# Fitting a minibinder to an FeS cluster biogenesis protein

A phenylalanine sits at the end of a short helix in our target, an FeS cluster biogenesis domain-containing protein from Paenibacillus. That helix and nearby loops form the site for a 63-residue minibinder. All structures and binding effects here are computed predictions, not experimental findings.

Target sequence: MSVSIEVTPGAEEALRRKLDGPSGEAGYIKLIYDTDGCGCAVNGVPALWLVRERGSCDEELPNNASLPMLIDRHQTVFYEERMKLDSGAIAGSFVLSSPQQIYSTHVICSDRRTASEAFLEEE

Starting binder: GPDDTPEARRDFERFLREFAPEWLKEAFVRAGSIAAYRDELERMGNLRLFDLIYRKFLEWRAQ

Each round makes one or two swaps in the binder and compares the result with the running best.

## Around the target's helix and V42 loop

Problem 1: Suppose K56R is introduced. What happens to binding?

Solution: It likely weakens sharply. In binder helix 4, K56 rests against target M1, V77 and Y79 and hydrogen-bonds to the Y79 backbone. Arginine keeps the charge but yields no reliable bound structure, perhaps because its broader tip fits poorly.

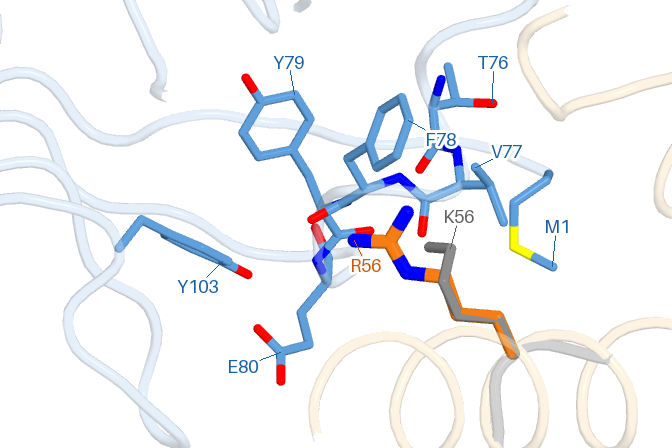
K56R overlaid on the earlier pose near target M1, V77 and Y79, with the old side chain gray, the new one orange and target residues blue. These views use one predicted model apiece and draw its polar contacts as dashes; only those that persist from model to model count as bonds in the text.

Problem 2: True or false: W23E boosts affinity.

Solution: True, predicted affinity rises greatly, and the swap is kept. In binder helix 2, tryptophan touches target A41 and V42, while glutamate touches only A41. Binder L24 and L49 now reach target A41 and V42 respectively, and binder R17 gains a backbone hydrogen bond to target H74. Removing the bulky ring may let the surfaces settle together.

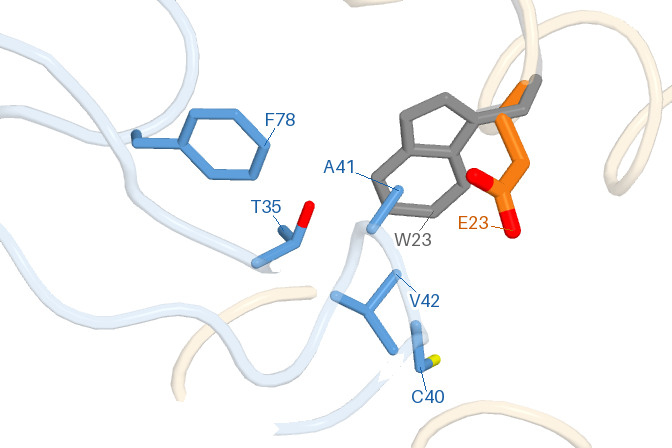
W23E beside target A41 and V42.

Problem 3: What would you expect R17T/P21V to do to binding?

Solution: Probably weaken it a lot. Threonine loses the bond to target H74. In the binder's loop, valine trades proline's contact with target F78 for packing and a backbone bond with H74, while binder F19 loses its backbone bond to target V77. Proline's rigidity may matter, but either swap could be responsible.

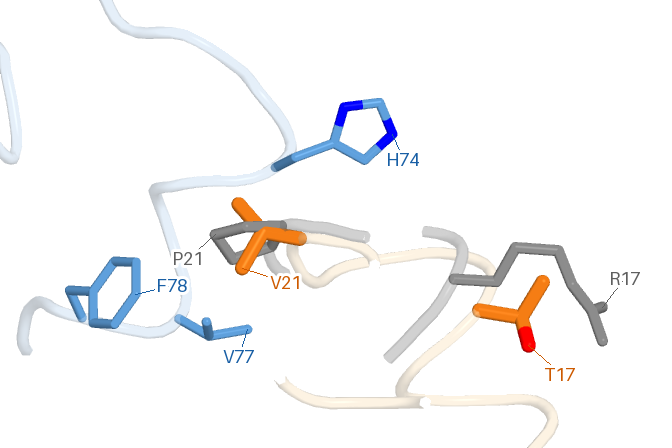
R17T/P21V with target H74, V77 and F78.

Problem 4: Would L24Y/N46M hurt how the binder sticks?

Solution: Yes, it's predicted to hurt badly. Tyrosine gains a hydrogen bond to the target's V42 backbone but gives up leucine's contact with A41. Methionine lies against target V42 and N43, yet cannot replace asparagine's hydrogen bond to V42. The two effects cannot be separated.

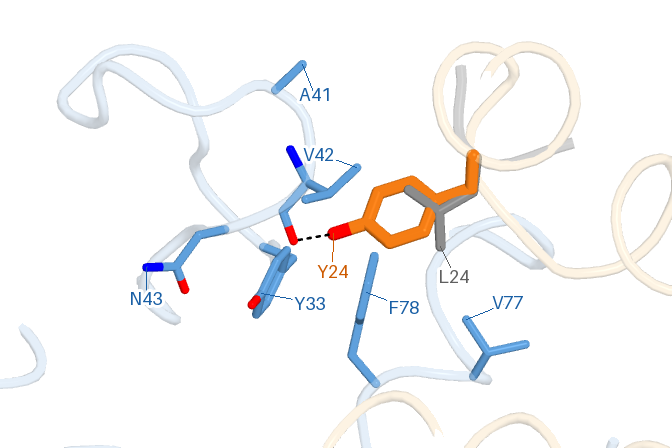
L24Y among target A41, V42 and F78.

Problem 5: Suppose K56V goes in. How does binding respond?

Solution: It probably falls steeply, and no dependable complex emerges. In the running best, lysine touches target M1 and V77, bonds to the Y79 backbone and forms a salt bridge with E81. Valine lacks both the reach and the amine. Together with K56R, this suggests that lysine's particular shape matters.

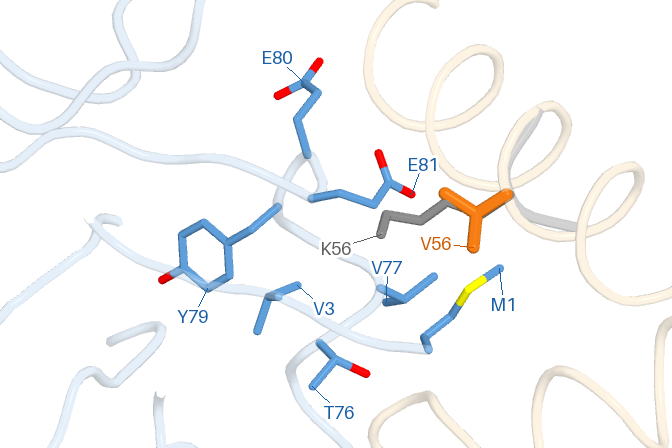
K56V overlaid on the earlier pose near target V77, Y79 and E81.

Problem 6: True or false: F28Y raises affinity.

Solution: False; predicted affinity stays level, so the swap is dropped. Neither ring at this helix 2 position makes lasting contact with the target, which may leave the added hydroxyl with nothing to contribute.

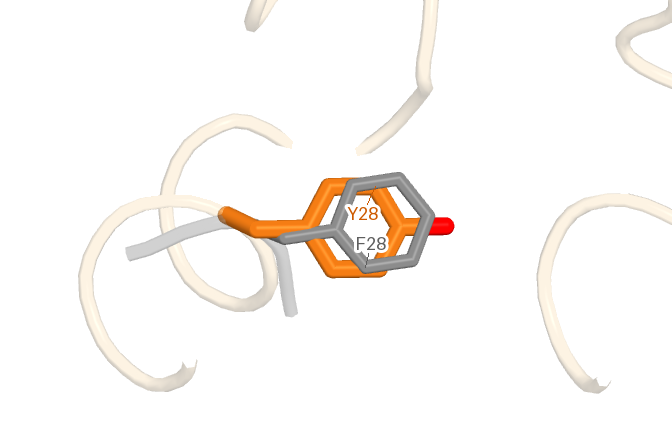
F28Y, with no target residue close enough to draw.

## Across the site, from target V42 to E81

Problem 7: What, if anything, should F19E/L41F do to binding?

Solution: Probably strengthen it, and both swaps join the running best. At the end of binder helix 1, F19 touches target M1 and shares a backbone bond with V77, whereas glutamate only grazes that area. In helix 3, the new phenylalanine takes over leucine's contact with target V42. Its larger face may cover the valine better, but neither swap is tested alone.

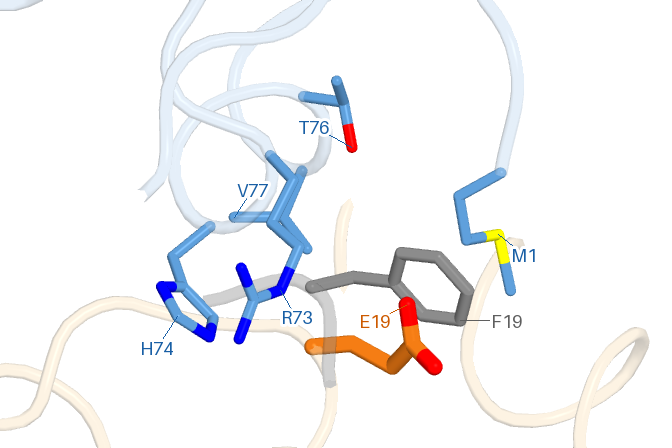
F19E near target M1, R73, H74 and V77.

Problem 8: Would E59R hurt binding?

Solution: Yes, it's predicted to. This helix 4 swap replaces a like-charge encounter with target E81 by a salt bridge, which looks favorable on paper. The contacts do not explain the loss.

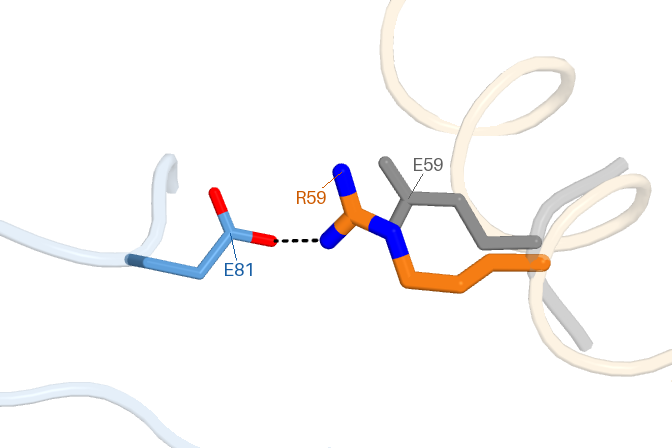
E59R opposite target E81.

Problem 9: Suppose the binder takes on E19H/N46H. What happens?

Solution: Binding likely becomes much weaker. Binder H19 gains contact with target M1. Binder H46 leans on target V42 but loses asparagine's hydrogen bonds to the V42 backbone and N43, and binder M44 also loses its bond to N43. That broken polar network is a plausible cause, though two things change at once.

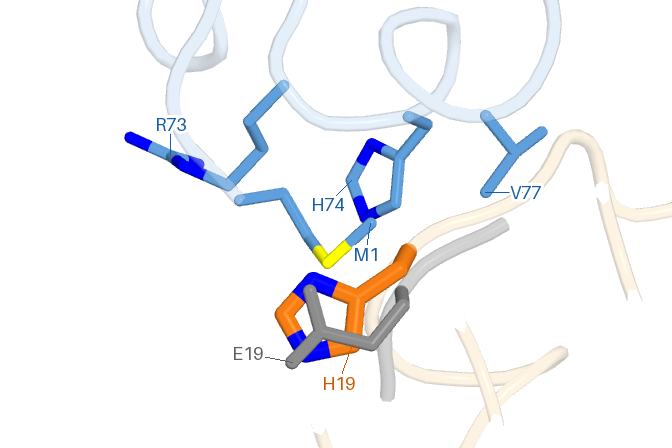
E19H near target M1, R73, H74 and V77.

Problem 10: True or false: A20I improves affinity.

Solution: False; computed affinity drops sharply. Alanine, in the loop after binder helix 1, sets its methyl against target V77. With isoleucine there is no trustworthy bound arrangement, suggesting too little room for a branched side chain.

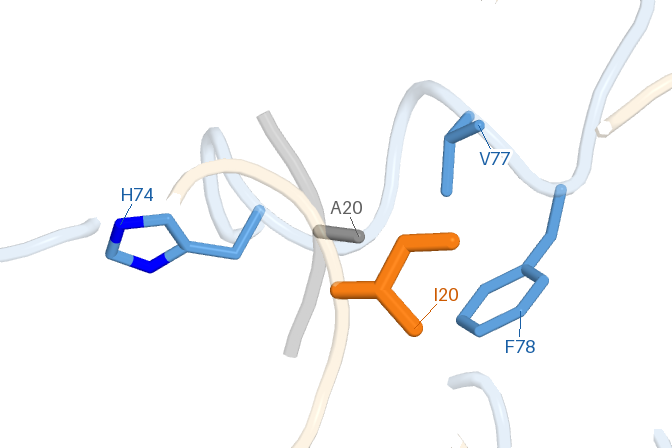
A20I beside target H74, V77 and F78.

Problem 11: What would you expect from E19H alone?

Solution: Probably no real change, so glutamate stays. Both side chains merely brush target R73, H74 and V77. This points to N46H, alone or in combination, as the trouble in round 9.

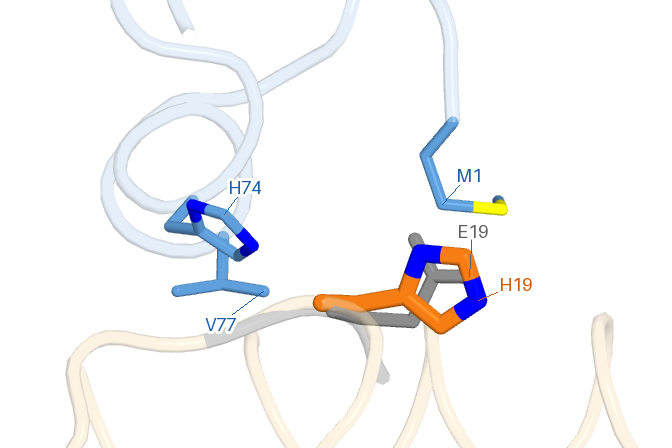
E19H with target M1, H74 and V77.

Problem 12: Would A20L hurt the binder's grip?

Solution: Yes, the predicted damage is large. Alanine fits against target V77, while the leucine variant cannot be placed with confidence. Leucine branches farther from the backbone than isoleucine, so bulk seems a likelier problem than branch position.

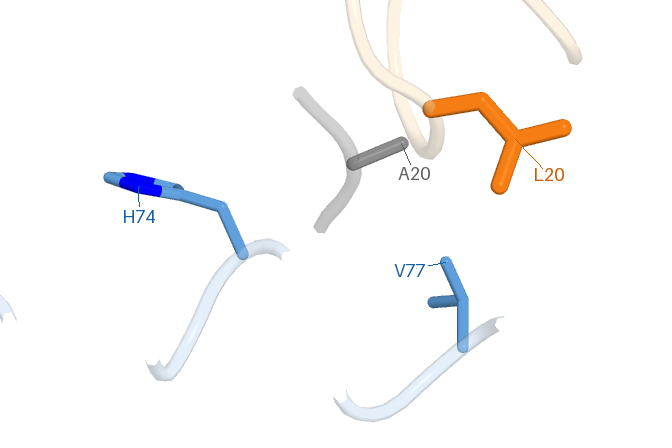
A20L beside target H74 and V77.

## The target's loops and the helix between them

Problem 13: Suppose E40Y is introduced. What happens to binding?

Solution: It likely improves, and the swap is carried forward. Glutamate in binder helix 3 hardly reaches target V42, but tyrosine packs against it. Binder M44 also gains contact with target C40, and binder L49 with V42. An aromatic ring plausibly suits this nonpolar spot better than a carboxylate.

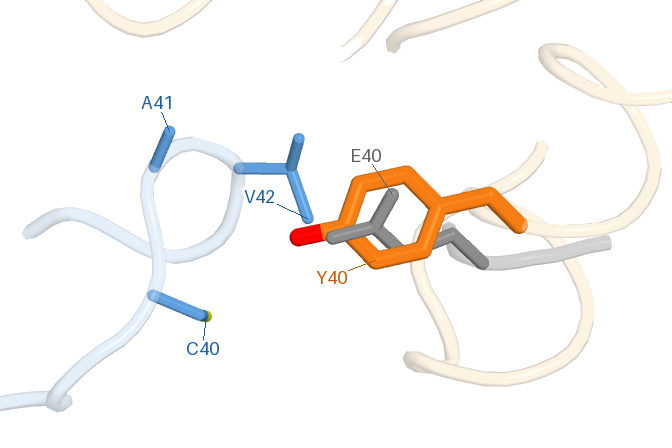
E40Y beside target C40, A41 and V42.

Problem 14: True or false: R48T boosts affinity.

Solution: False; modelled affinity holds steady, and arginine stays. In binder helix 4, it hydrogen-bonds to the target's Q100 backbone and lies against Q101, while threonine only skims Q101. Those contacts apparently add little.

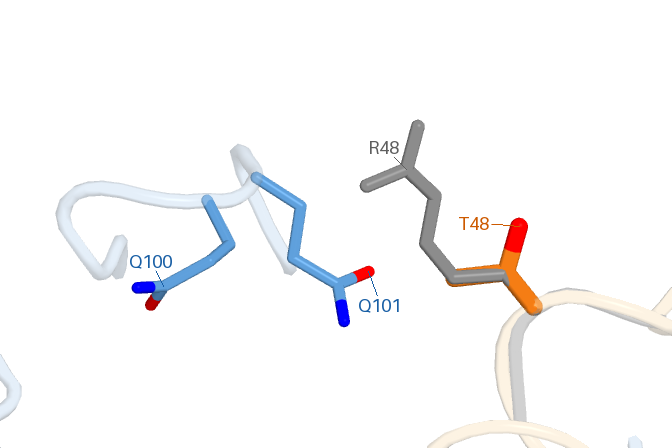
R48T near target Q100 and Q101.

Problem 15: What should F41G/R55Y do to binding strength?

Solution: Probably reduce it greatly, with no convincing complex predicted. Glycine removes the ring covering target V42 and may loosen binder helix 3. Tyrosine cannot form arginine's salt bridge with target E81. Either loss could matter.

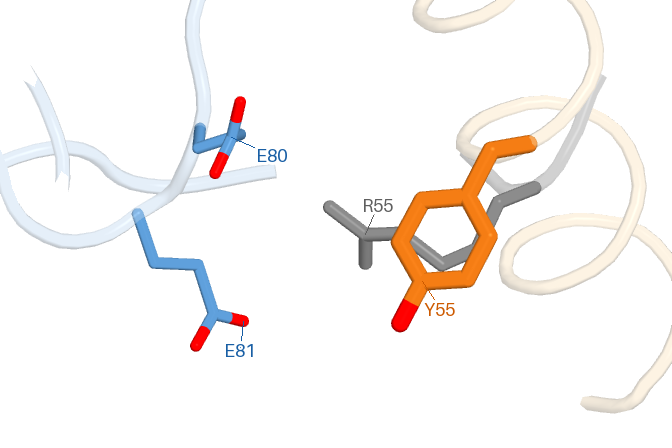
R55Y near target E80 and E81.

Problem 16: Would A20L hurt now that the binder carries Y40?

Solution: Yes, it's again predicted to hurt badly. This time leucine keeps alanine's contact with target V77, but binder N46 loses its hydrogen bond to target N43. The extra bulk may shift how the binder sits.

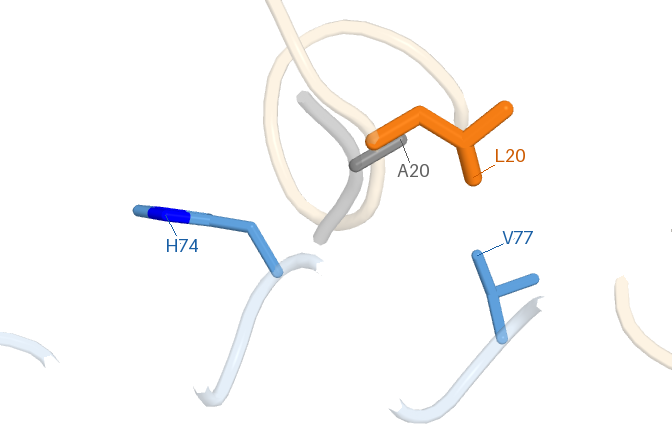
A20L with target H74 and V77.

## The whole interface

The best design comes from round 13 and carries F19E/W23E/E40Y/L41F. It is predicted to bind far better than the start, with a confidently modelled interface.

Final binder: GPDDTPEARRDFERFLREEAPEELKEAFVRAGSIAAYRDYFERMGNLRLFDLIYRKFLEWRAQ

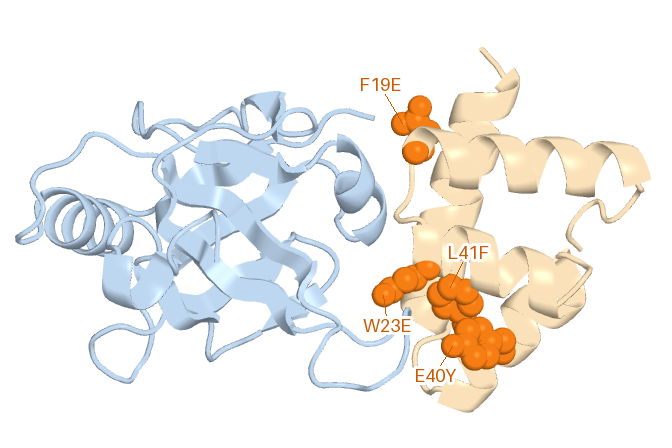
The final complex, with the target pale blue, the binder pale orange and side chains that differ from the start as orange spheres.

The predictions favor nonpolar cover for target V42, supplied by binder Y40, F41, M44 and L49, with glutamate preferred to tryptophan at nearby position 23. They also appear to favor binder N46 for its hydrogen bonds to that loop, although it is only ever replaced alongside another swap.

At target V77, they favor a small alanine at binder position 20 and a lysine at 56 that also reaches the target backbone. Binder P21, L24, L49 and L52 surround target F78 with nonpolar side chains, and binder R55 pairs with target E81. E19H, F28Y and R48T make little predicted difference.

The swaps to avoid, by these predictions, are bulky side chains at binder position 20, arginine or valine at 56, and arginine at 59, however attractive its salt bridge looks.